Q: The target is glycine cleavage system H protein from Crossiella.

Target sequence: MFVDFQTLRFTRDHTWVRHRGDTLRVGLTDVLTRGLTDLVEVGLPPLGGDVHLLAPCGFLATRTWFGDLFAPMSGLVVERNERLFDDPGLIVRDPYDTGWLFEIRTTGDPLLDTLDGADYLELVSQVP

Starting nanobody sequence: QVQLVESGGALVQPGGSLRLSCAASGFISSIYGTRWYRQAPGKEREWVAGIYPQYDSISYEDSVKGRFTISRDDARNTVYLQMNSLKPEDTAVYYCAAILPSGSLLEQSPTYWGQGTQVTVSS

This is the structural model for those sequences.
Amino acid sequence: MFVDFQTLRFTRDHTWVRHRGDTLRVGLTDVLTRGLTDLVEVGLPPLGGDVHLLAPCGFLATRTWFGDLFAPMSGLVVERNERLFDDPGLIVRDPYDTGWLFEIRTTGDPLLDTLDGADYLELVSQVP
Amino acid sequence: QVQLVESGGALVQPGGSLRLSCAASGFISSIYGTRWYRQAPGKEREWVAGIYPQYDSISYEDSVKGRFTISRDDARNTVYLQMNSLKPEDTAVYYCAAILPSGSLLEQSPTYWGQGTQVTVSS
Repeated sequence: MFVDFQTLRFTRDHTWVRHRGDTLRVGLTDVLTRGLTDLVEVGLPPLGGDVHLLAPCGFLATRTWFGDLFAPMSGLVVERNERLFDDPGLIVRDPYDTGWLFEIRTTGDPLLDTLDGADYLELVSQVP
Repeated sequence: QVQLVESGGALVQPGGSLRLSCAASGFISSIYGTRWYRQAPGKEREWVAGIYPQYDSISYEDSVKGRFTISRDDARNTVYLQMNSLKPEDTAVYYCAAILPSGSLLEQSPTYWGQGTQVTVSS
């Protein structure tokens, strides 16, 4: 793992959050993405729209599978990784860098209900 | 709960055009999007196109890009697949599928299927 987990926050749904100034960049961990072979579609929240904690905000799909994306926290969508519309495989090949999903600006506590890197590594090491 | 009926399949010559329809009824307010799939005899069902209005997203499988167009008519609760420049390899039963929220990223979203409509491209 070439990513410094100490600089990220995580969710139990295998999303990561990175601070970028006054915004938060959101992506998926490799724990989730290594199981997503043959990604053909990604849906991201509309630019300028709201996302809400625990509500669906997008989707991932293969040729045979479709699953919801959930926001790690509430906020306003200020950027989207539009490269994913032409190359959804970036999510799998480079999940922590070029495979990011979207950025949000939040007015709440961005760390509520998130895990640090140590707690996340412990979580994923216990899963069979 | 959600019922889908495909129509518009026919026998056409190579280079011809067809418009398939997928009419939805029942609890249609919870549908996130609609995908078209096709299955040729002896082959696995393959994804063709998807439309997801809530995410402003339309996408196509590579072999149909530029030839097929997916669209929707909200007043009729119908999704269309306009198929142009048809080739013999497009011969298949075409199915539409309605995608509903799963409630969890790691679980497959509920999917309702239509019965299929046969498209045959032959000279």

A: Every structure and every effect on binding described here is computed, not measured.

Q: Numbering straight along each chain, what does P101I+S102K do in the binder's CDR3 loop?

A: It comes out far behind the start in the prediction. Binder Ser102 hydrogen-bonds to target Asp68 through both backbone and side chain, while Pro101 only grazes that aspartate. The mutant cannot be placed reliably, so its contacts are unknown. Lysine may be too long for the serine's place, or losing proline may loosen the loop.

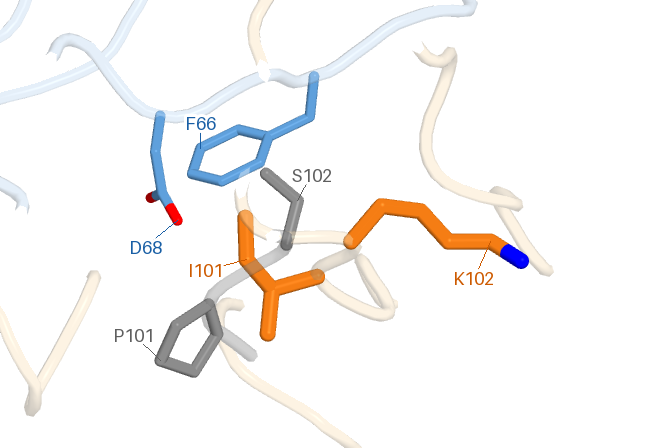
P101I+S102K is shown near target Phe66 and Asp68, with old side chains in gray, new ones in orange and target residues in blue. In every panel, a dashed line is a polar contact in that particular model; the text counts only contacts that most of the models share.

Q: What about S109L, further along CDR3?

A: The modelled interface deteriorates sharply. Binder Ser109 lies against target Phe66, pairs with it backbone to backbone, and adds a side-chain hydrogen bond to that same backbone. No dependable pose emerges with leucine, but it has no hydroxyl, and its bulk probably obstructs such a close approach to the target strand.

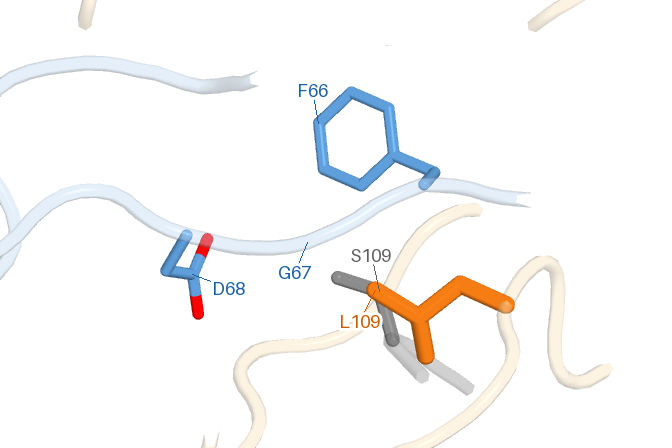
S109L appears beside target Phe66, Gly67 and Asp68.

Q: How does Y52G+S102G fare, with a glycine each in CDR2 and CDR3?

A: It is expected to hurt badly. Binder Tyr52 hydrogen-bonds to target Glu41 and rests against Glu41, Phe59 and Phe66. Glycine removes that whole side chain, and the other swap removes the hydroxyl that meets target Asp68. The mutant's placement is uncertain, and the blame cannot be divided.

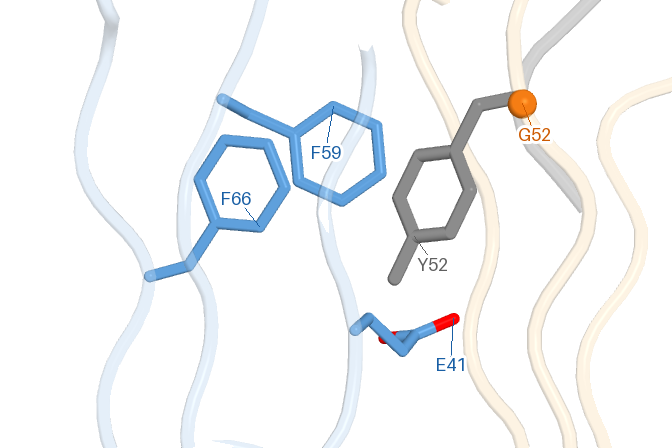
Y52G is laid onto the earlier pose, near target Glu41, Phe59 and Phe66.

Q: And R35Y+Y52K, in CDR1 and CDR2?

A: This pair is predicted to be very harmful. Binder Arg35 forms a salt bridge with target Glu41 and a hydrogen bond to the backbone of target Thr62. Tyrosine cannot supply that charge, and lysine at 52 lacks the ring that meets the target's phenylalanines. Either loss could matter, though there is no trustworthy pose to inspect.

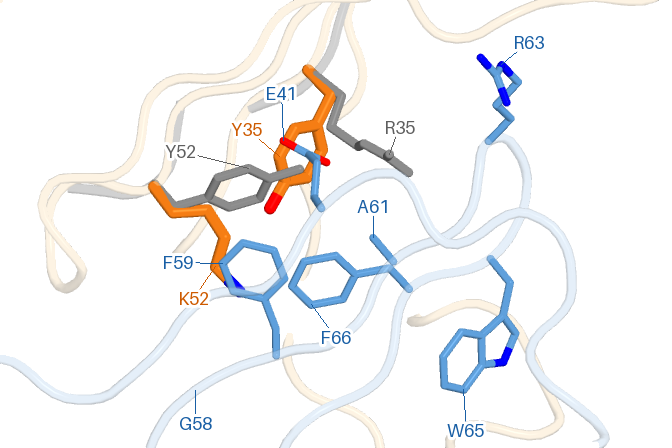
R35Y+Y52K is overlaid on the earlier pose, among target residues including Glu41, Phe59, Arg63 and Phe66.

Q: What happens with Y52I+S59R, both in CDR2?

A: It underperforms in silico, so the start remains the running best. Binder Tyr52 and Ser59 each touch and hydrogen-bond to target Glu41. Isoleucine cannot make such a bond, and arginine, despite its complementary charge, may be too large for the serine's space. Without a settled pose, both explanations are conjecture.

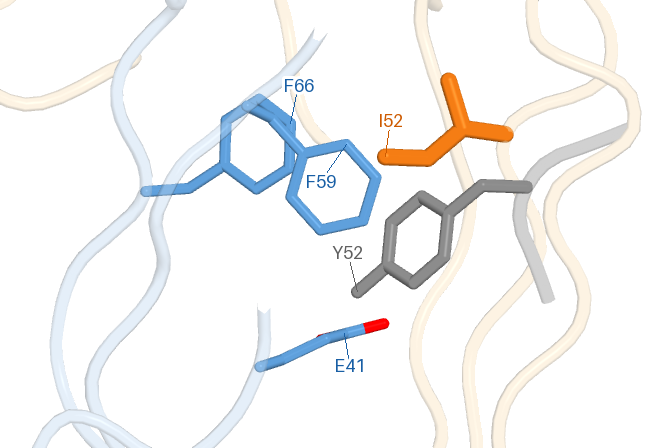
Y52I is seen with target Glu41, Phe59 and Phe66.

Q: What does Y32I do in CDR1?

A: It comes out ahead in the prediction and becomes the running best. Binder Tyr32 only brushes target Pro56 and Asp68, whereas Ile32 settles against target Phe66. A compact hydrocarbon side chain seems better placed to cover that aromatic ring, which binder Tyr52 and Ile99 also contact.

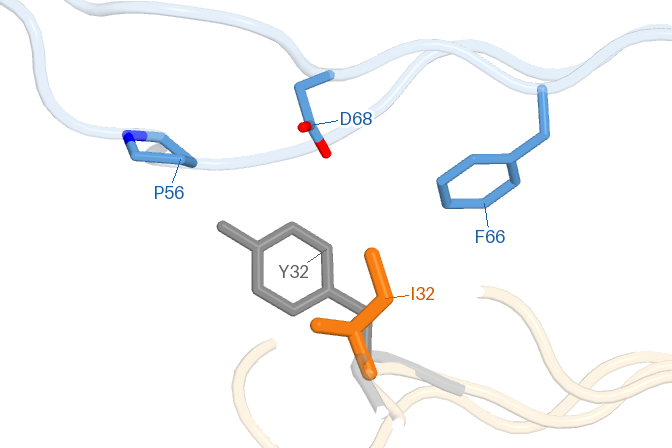
Y32I is shown with target Pro56, Phe66 and Asp68.

Q: With Ile32 carried forward, how does Y52G+S102G+E107G do?

A: The modelled interface deteriorates severely, leaving no reliable pose. The glycines again strip away side chains that meet target Glu41, Phe59, Phe66 and Asp68. Binder Glu107, in CDR3, only skims target Trp65, Phe66 and Gly67, so it has little contact to lose, although extra glycines could make the loops too flexible.

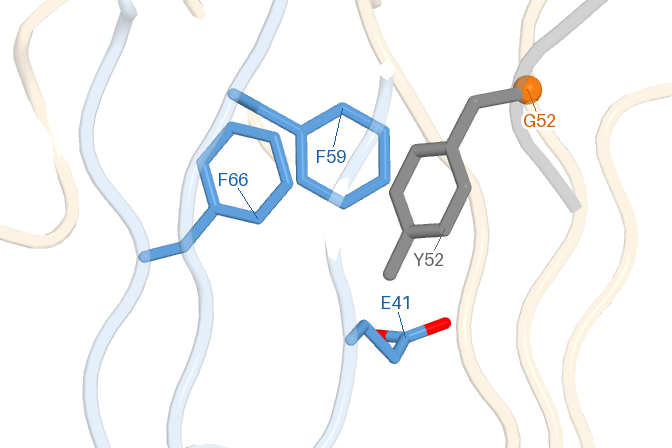
Y52G is superimposed on the earlier pose beside target Glu41, Phe59 and Phe66.

Q: What about I32K+I99M+S102K, spanning CDR1 and CDR3?

A: It falls far behind the running best in the prediction. Binder Ile32 and Ile99 both lean on target Phe66, and Ser102 bonds to target Asp68. All three become longer, more flexible residues, which may disturb the fit along that strand. The new contacts are unresolved, and no single swap can be blamed.

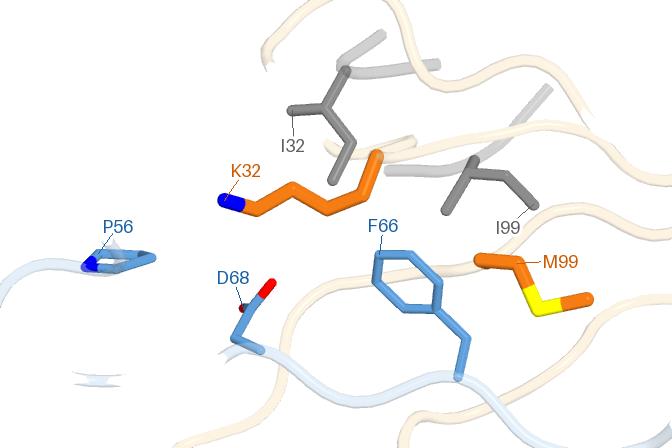
I32K and I99M appear near target Pro56, Phe66 and Asp68.

Q: And R35V by itself?

A: That swap is predicted to be highly harmful. Valine is short and uncharged, so it can replace neither the arginine's salt bridge to target Glu41 nor its hydrogen bond to the target's Thr62 backbone. No convincing pose remains. Because the swap stands alone, it suggests that binder Arg35 is a polar anchor.

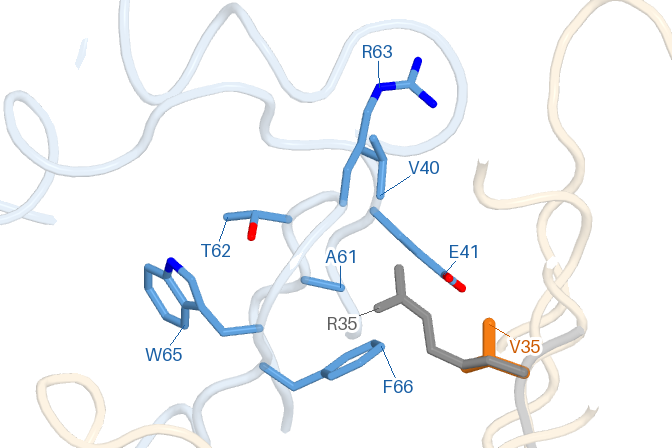
R35V is shown among target residues including Glu41, Thr62 and Arg63.

Q: How does I32F+Y55R turn out, in CDR1 and CDR2?

A: It underperforms by a wide margin in silico. Binder Tyr55 lies along target Cys57, Gly58 and Phe59, a stretch of strand that plausibly suits a flat ring better than a charged chain. Phenylalanine at binder position 32 might also crowd target Phe66. The mutant has no clear placement to help distinguish these possibilities.

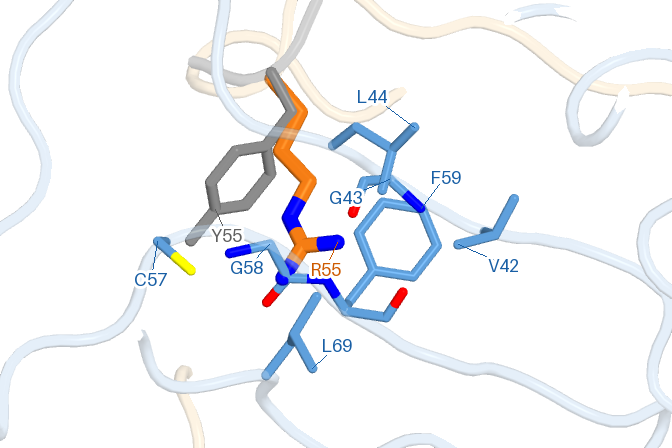
Y55R is laid onto the earlier pose, near target residues including Gly43, Cys57, Gly58 and Phe59.

Q: What does Y52G do alone?

A: It is expected to hurt greatly. Glycine leaves nothing to cover target Phe59 and Phe66 or to bond with target Glu41, and the pose becomes uncertain. This swap could therefore be enough to explain the earlier glycine mutants, which say little about their other positions.

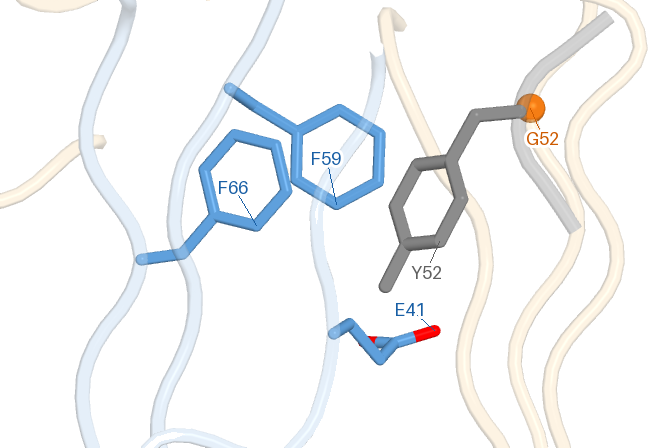
Y52G is set on the earlier pose with target Glu41, Phe59 and Phe66.

Q: And I32K+Y52V?

A: The modelled interface improves, and both swaps enter the running best. Binder Lys32 keeps contact with target Phe66 and reaches target Asp68 to form a salt bridge. Binder Val52 gives up target Glu41 but still touches Phe59 and Phe66, suggesting that hydrophobic cover matters more here than the tyrosine's hydrogen bond.

Elsewhere, binder Tyr37 gains a hydrogen bond to the target's Arg63 backbone, and binder Leu106 meets target Leu60 and Gly67, while binder Gln108 loses a bond to the target's Phe66 backbone. Neither swap can take sole credit.

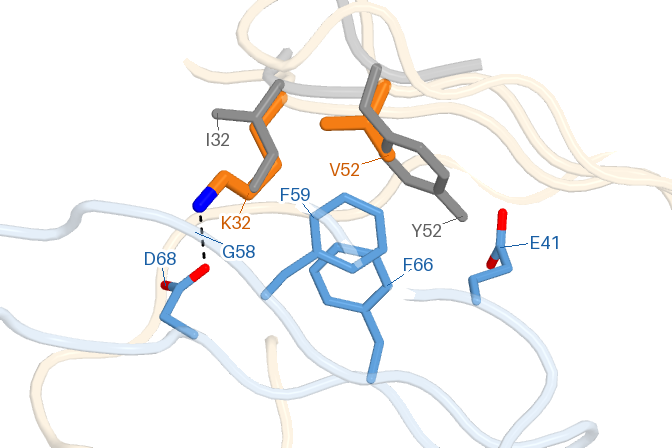
I32K+Y52V is shown with target Glu41, Gly58, Phe59, Phe66 and Asp68.

Q: From there, what does I99T+S102D+S109T do to CDR3?

A: It comes out far behind in the prediction, with no dependable pose. Threonine at 99 puts a polar group where isoleucine meets target Phe66. Aspartate at 102 would bring a negative charge next to target Asp68, and the extra methyl at 109 could crowd the backbone pairing. Any of these might contribute.

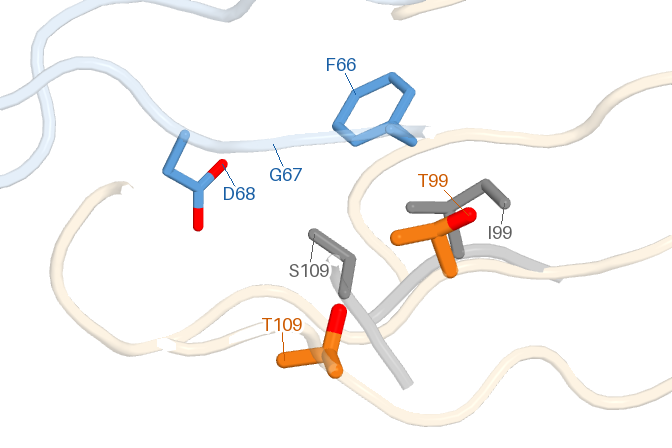
I99T and S109T are overlaid on the earlier pose near target Phe66, Gly67 and Asp68.

Q: How about V52I?

A: It is predicted to be harmful, so valine stays. Binder Ile52 touches target Phe59 and Phe66 just as valine does, so the local contacts do not explain the result. The losses are in CDR3: binder Leu105 leaves target Asp13, and binder Leu106 leaves target Leu32 and Leu60. The added bulk may shift how the nanobody sits.

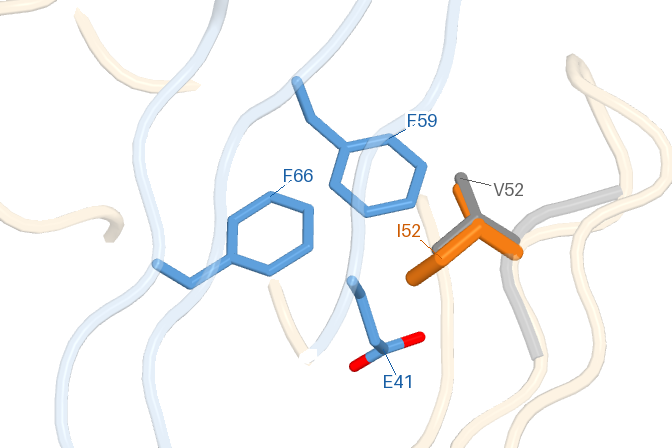
V52I appears beside target Glu41, Phe59 and Phe66.

Q: What comes of I28T+I99L+S102G?

A: The mutant underperforms heavily in silico. Binder Ile28, in CDR1, has no lasting target contact to lose. Leucine at 99 changes the shape presented to target Phe66, and glycine at 102 removes a side-chain bond to target Asp68. With the new arrangement undetermined, the cause stays open.

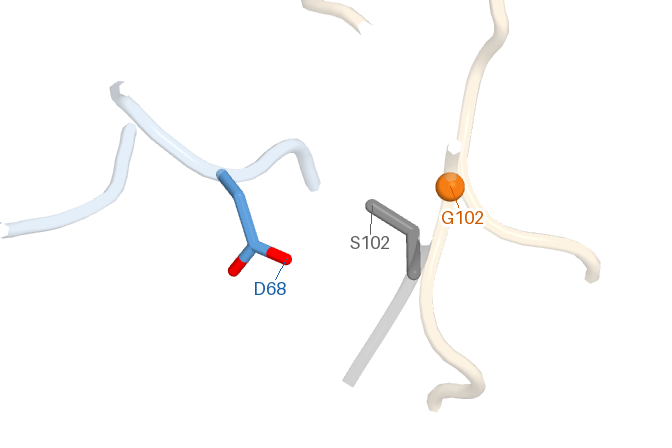
S102G is shown next to target Asp68.

Q: And K32I+S102G+E107R?

A: Together they are expected to help, and this becomes the running best. Binder Ile32 keeps contact with target Phe66 but gives up the Asp68 salt bridge, and Gly102 only grazes that aspartate. Binder Arg107, like the glutamate before it, merely skims the target.

Meanwhile, binder Ser104 gains target Phe70, and binder Leu105 trades target Asp13 for Leu28 and Leu60, although binder Leu106 loses target Leu32 and Leu60. Better hydrophobic seating of CDR3 may outweigh the lost polar bonds. No swap is isolated, but Ser102 is evidently dispensable in this setting.

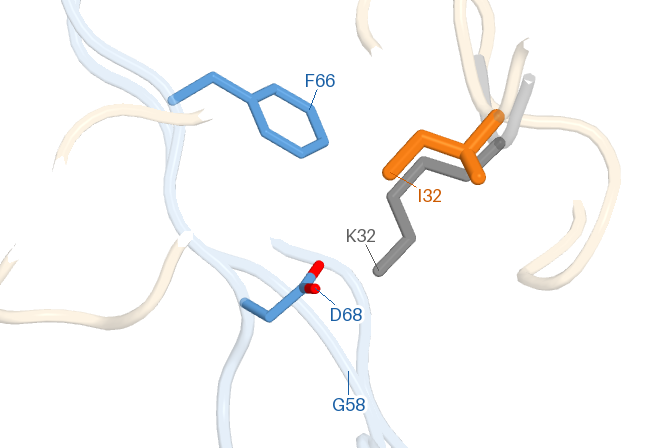
K32I is seen with target Gly58, Phe66 and Asp68.

Q: What does L105I do in that CDR3 loop?

A: The modelled interface deteriorates. Binder Leu105 nestles among target Leu28, Leu32, Leu60, Trp65 and Leu69, and also rests against target Asp68. Isoleucine keeps the hydrophobic neighbours and the backbone hydrogen bond to Asp68, but loses the packing against that residue. Branching closer to the backbone probably fits this pocket less well.

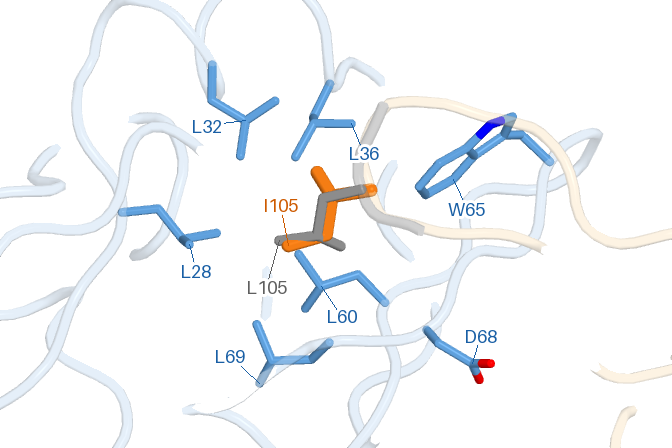
L105I is shown among target residues including Leu28, Leu32, Leu60, Trp65, Asp68 and Leu69.

Q: Which design is best overall?

A: It is the one carrying Y32I+Y52V+S102G+E107R relative to the start. It comes out far ahead of the start in the prediction, with moderate confidence in its modelled interface.

Its sequence: QVQLVESGGALVQPGGSLRLSCAASGFISSIIGTRWYRQAPGKEREWVAGIVPQYDSISYEDSVKGRFTISRDDARNTVYLQMNSLKPEDTAVYYCAAILPGGSLLRQSPTYWGQGTQVTVSS

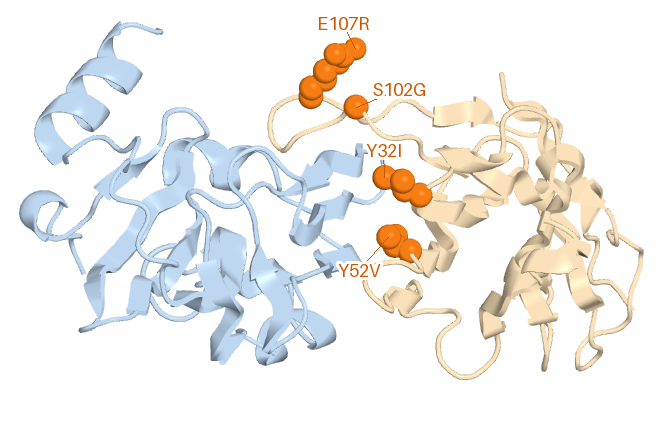
The whole final complex is shown with the target in pale blue, the binder in pale orange and the side chains that differ from the start as orange spheres.

Q: What does this target want from a binder?

A: The predictions favor hydrophobic cover over target Phe59 and Phe66. Binder Ile32, Val52 and Ile99 surround Phe66, while binder Val52, Tyr55 and Ser57 meet Phe59. Position 52 appears sensitive to size, with valine preferred to isoleucine and glycine strongly disfavored. At binder position 32, isoleucine outperforms tyrosine in silico, and lysine can serve alongside Val52. In CDR3, leucine at 105 suits the target's leucine-rich pocket better than isoleucine.

They also favor keeping particular polar contacts: binder Arg35 against target Glu41, and a small serine at 109 pairing with the target's Phe66 backbone. The binder's framework contributes too, with Trp47 against target Val40, Glu41 and Arg63, and Tyr37 bonded to the backbone of that arginine. Side-chain bonds to target Asp68 appear optional.

The clearest things to avoid are losing the arginine at 35, emptying position 52 and putting bulk at 109. Swaps at binder positions 55 and 99, and charged residues at 102, fare poorly too, but they appear only in combinations, so the predicted case against each is weaker.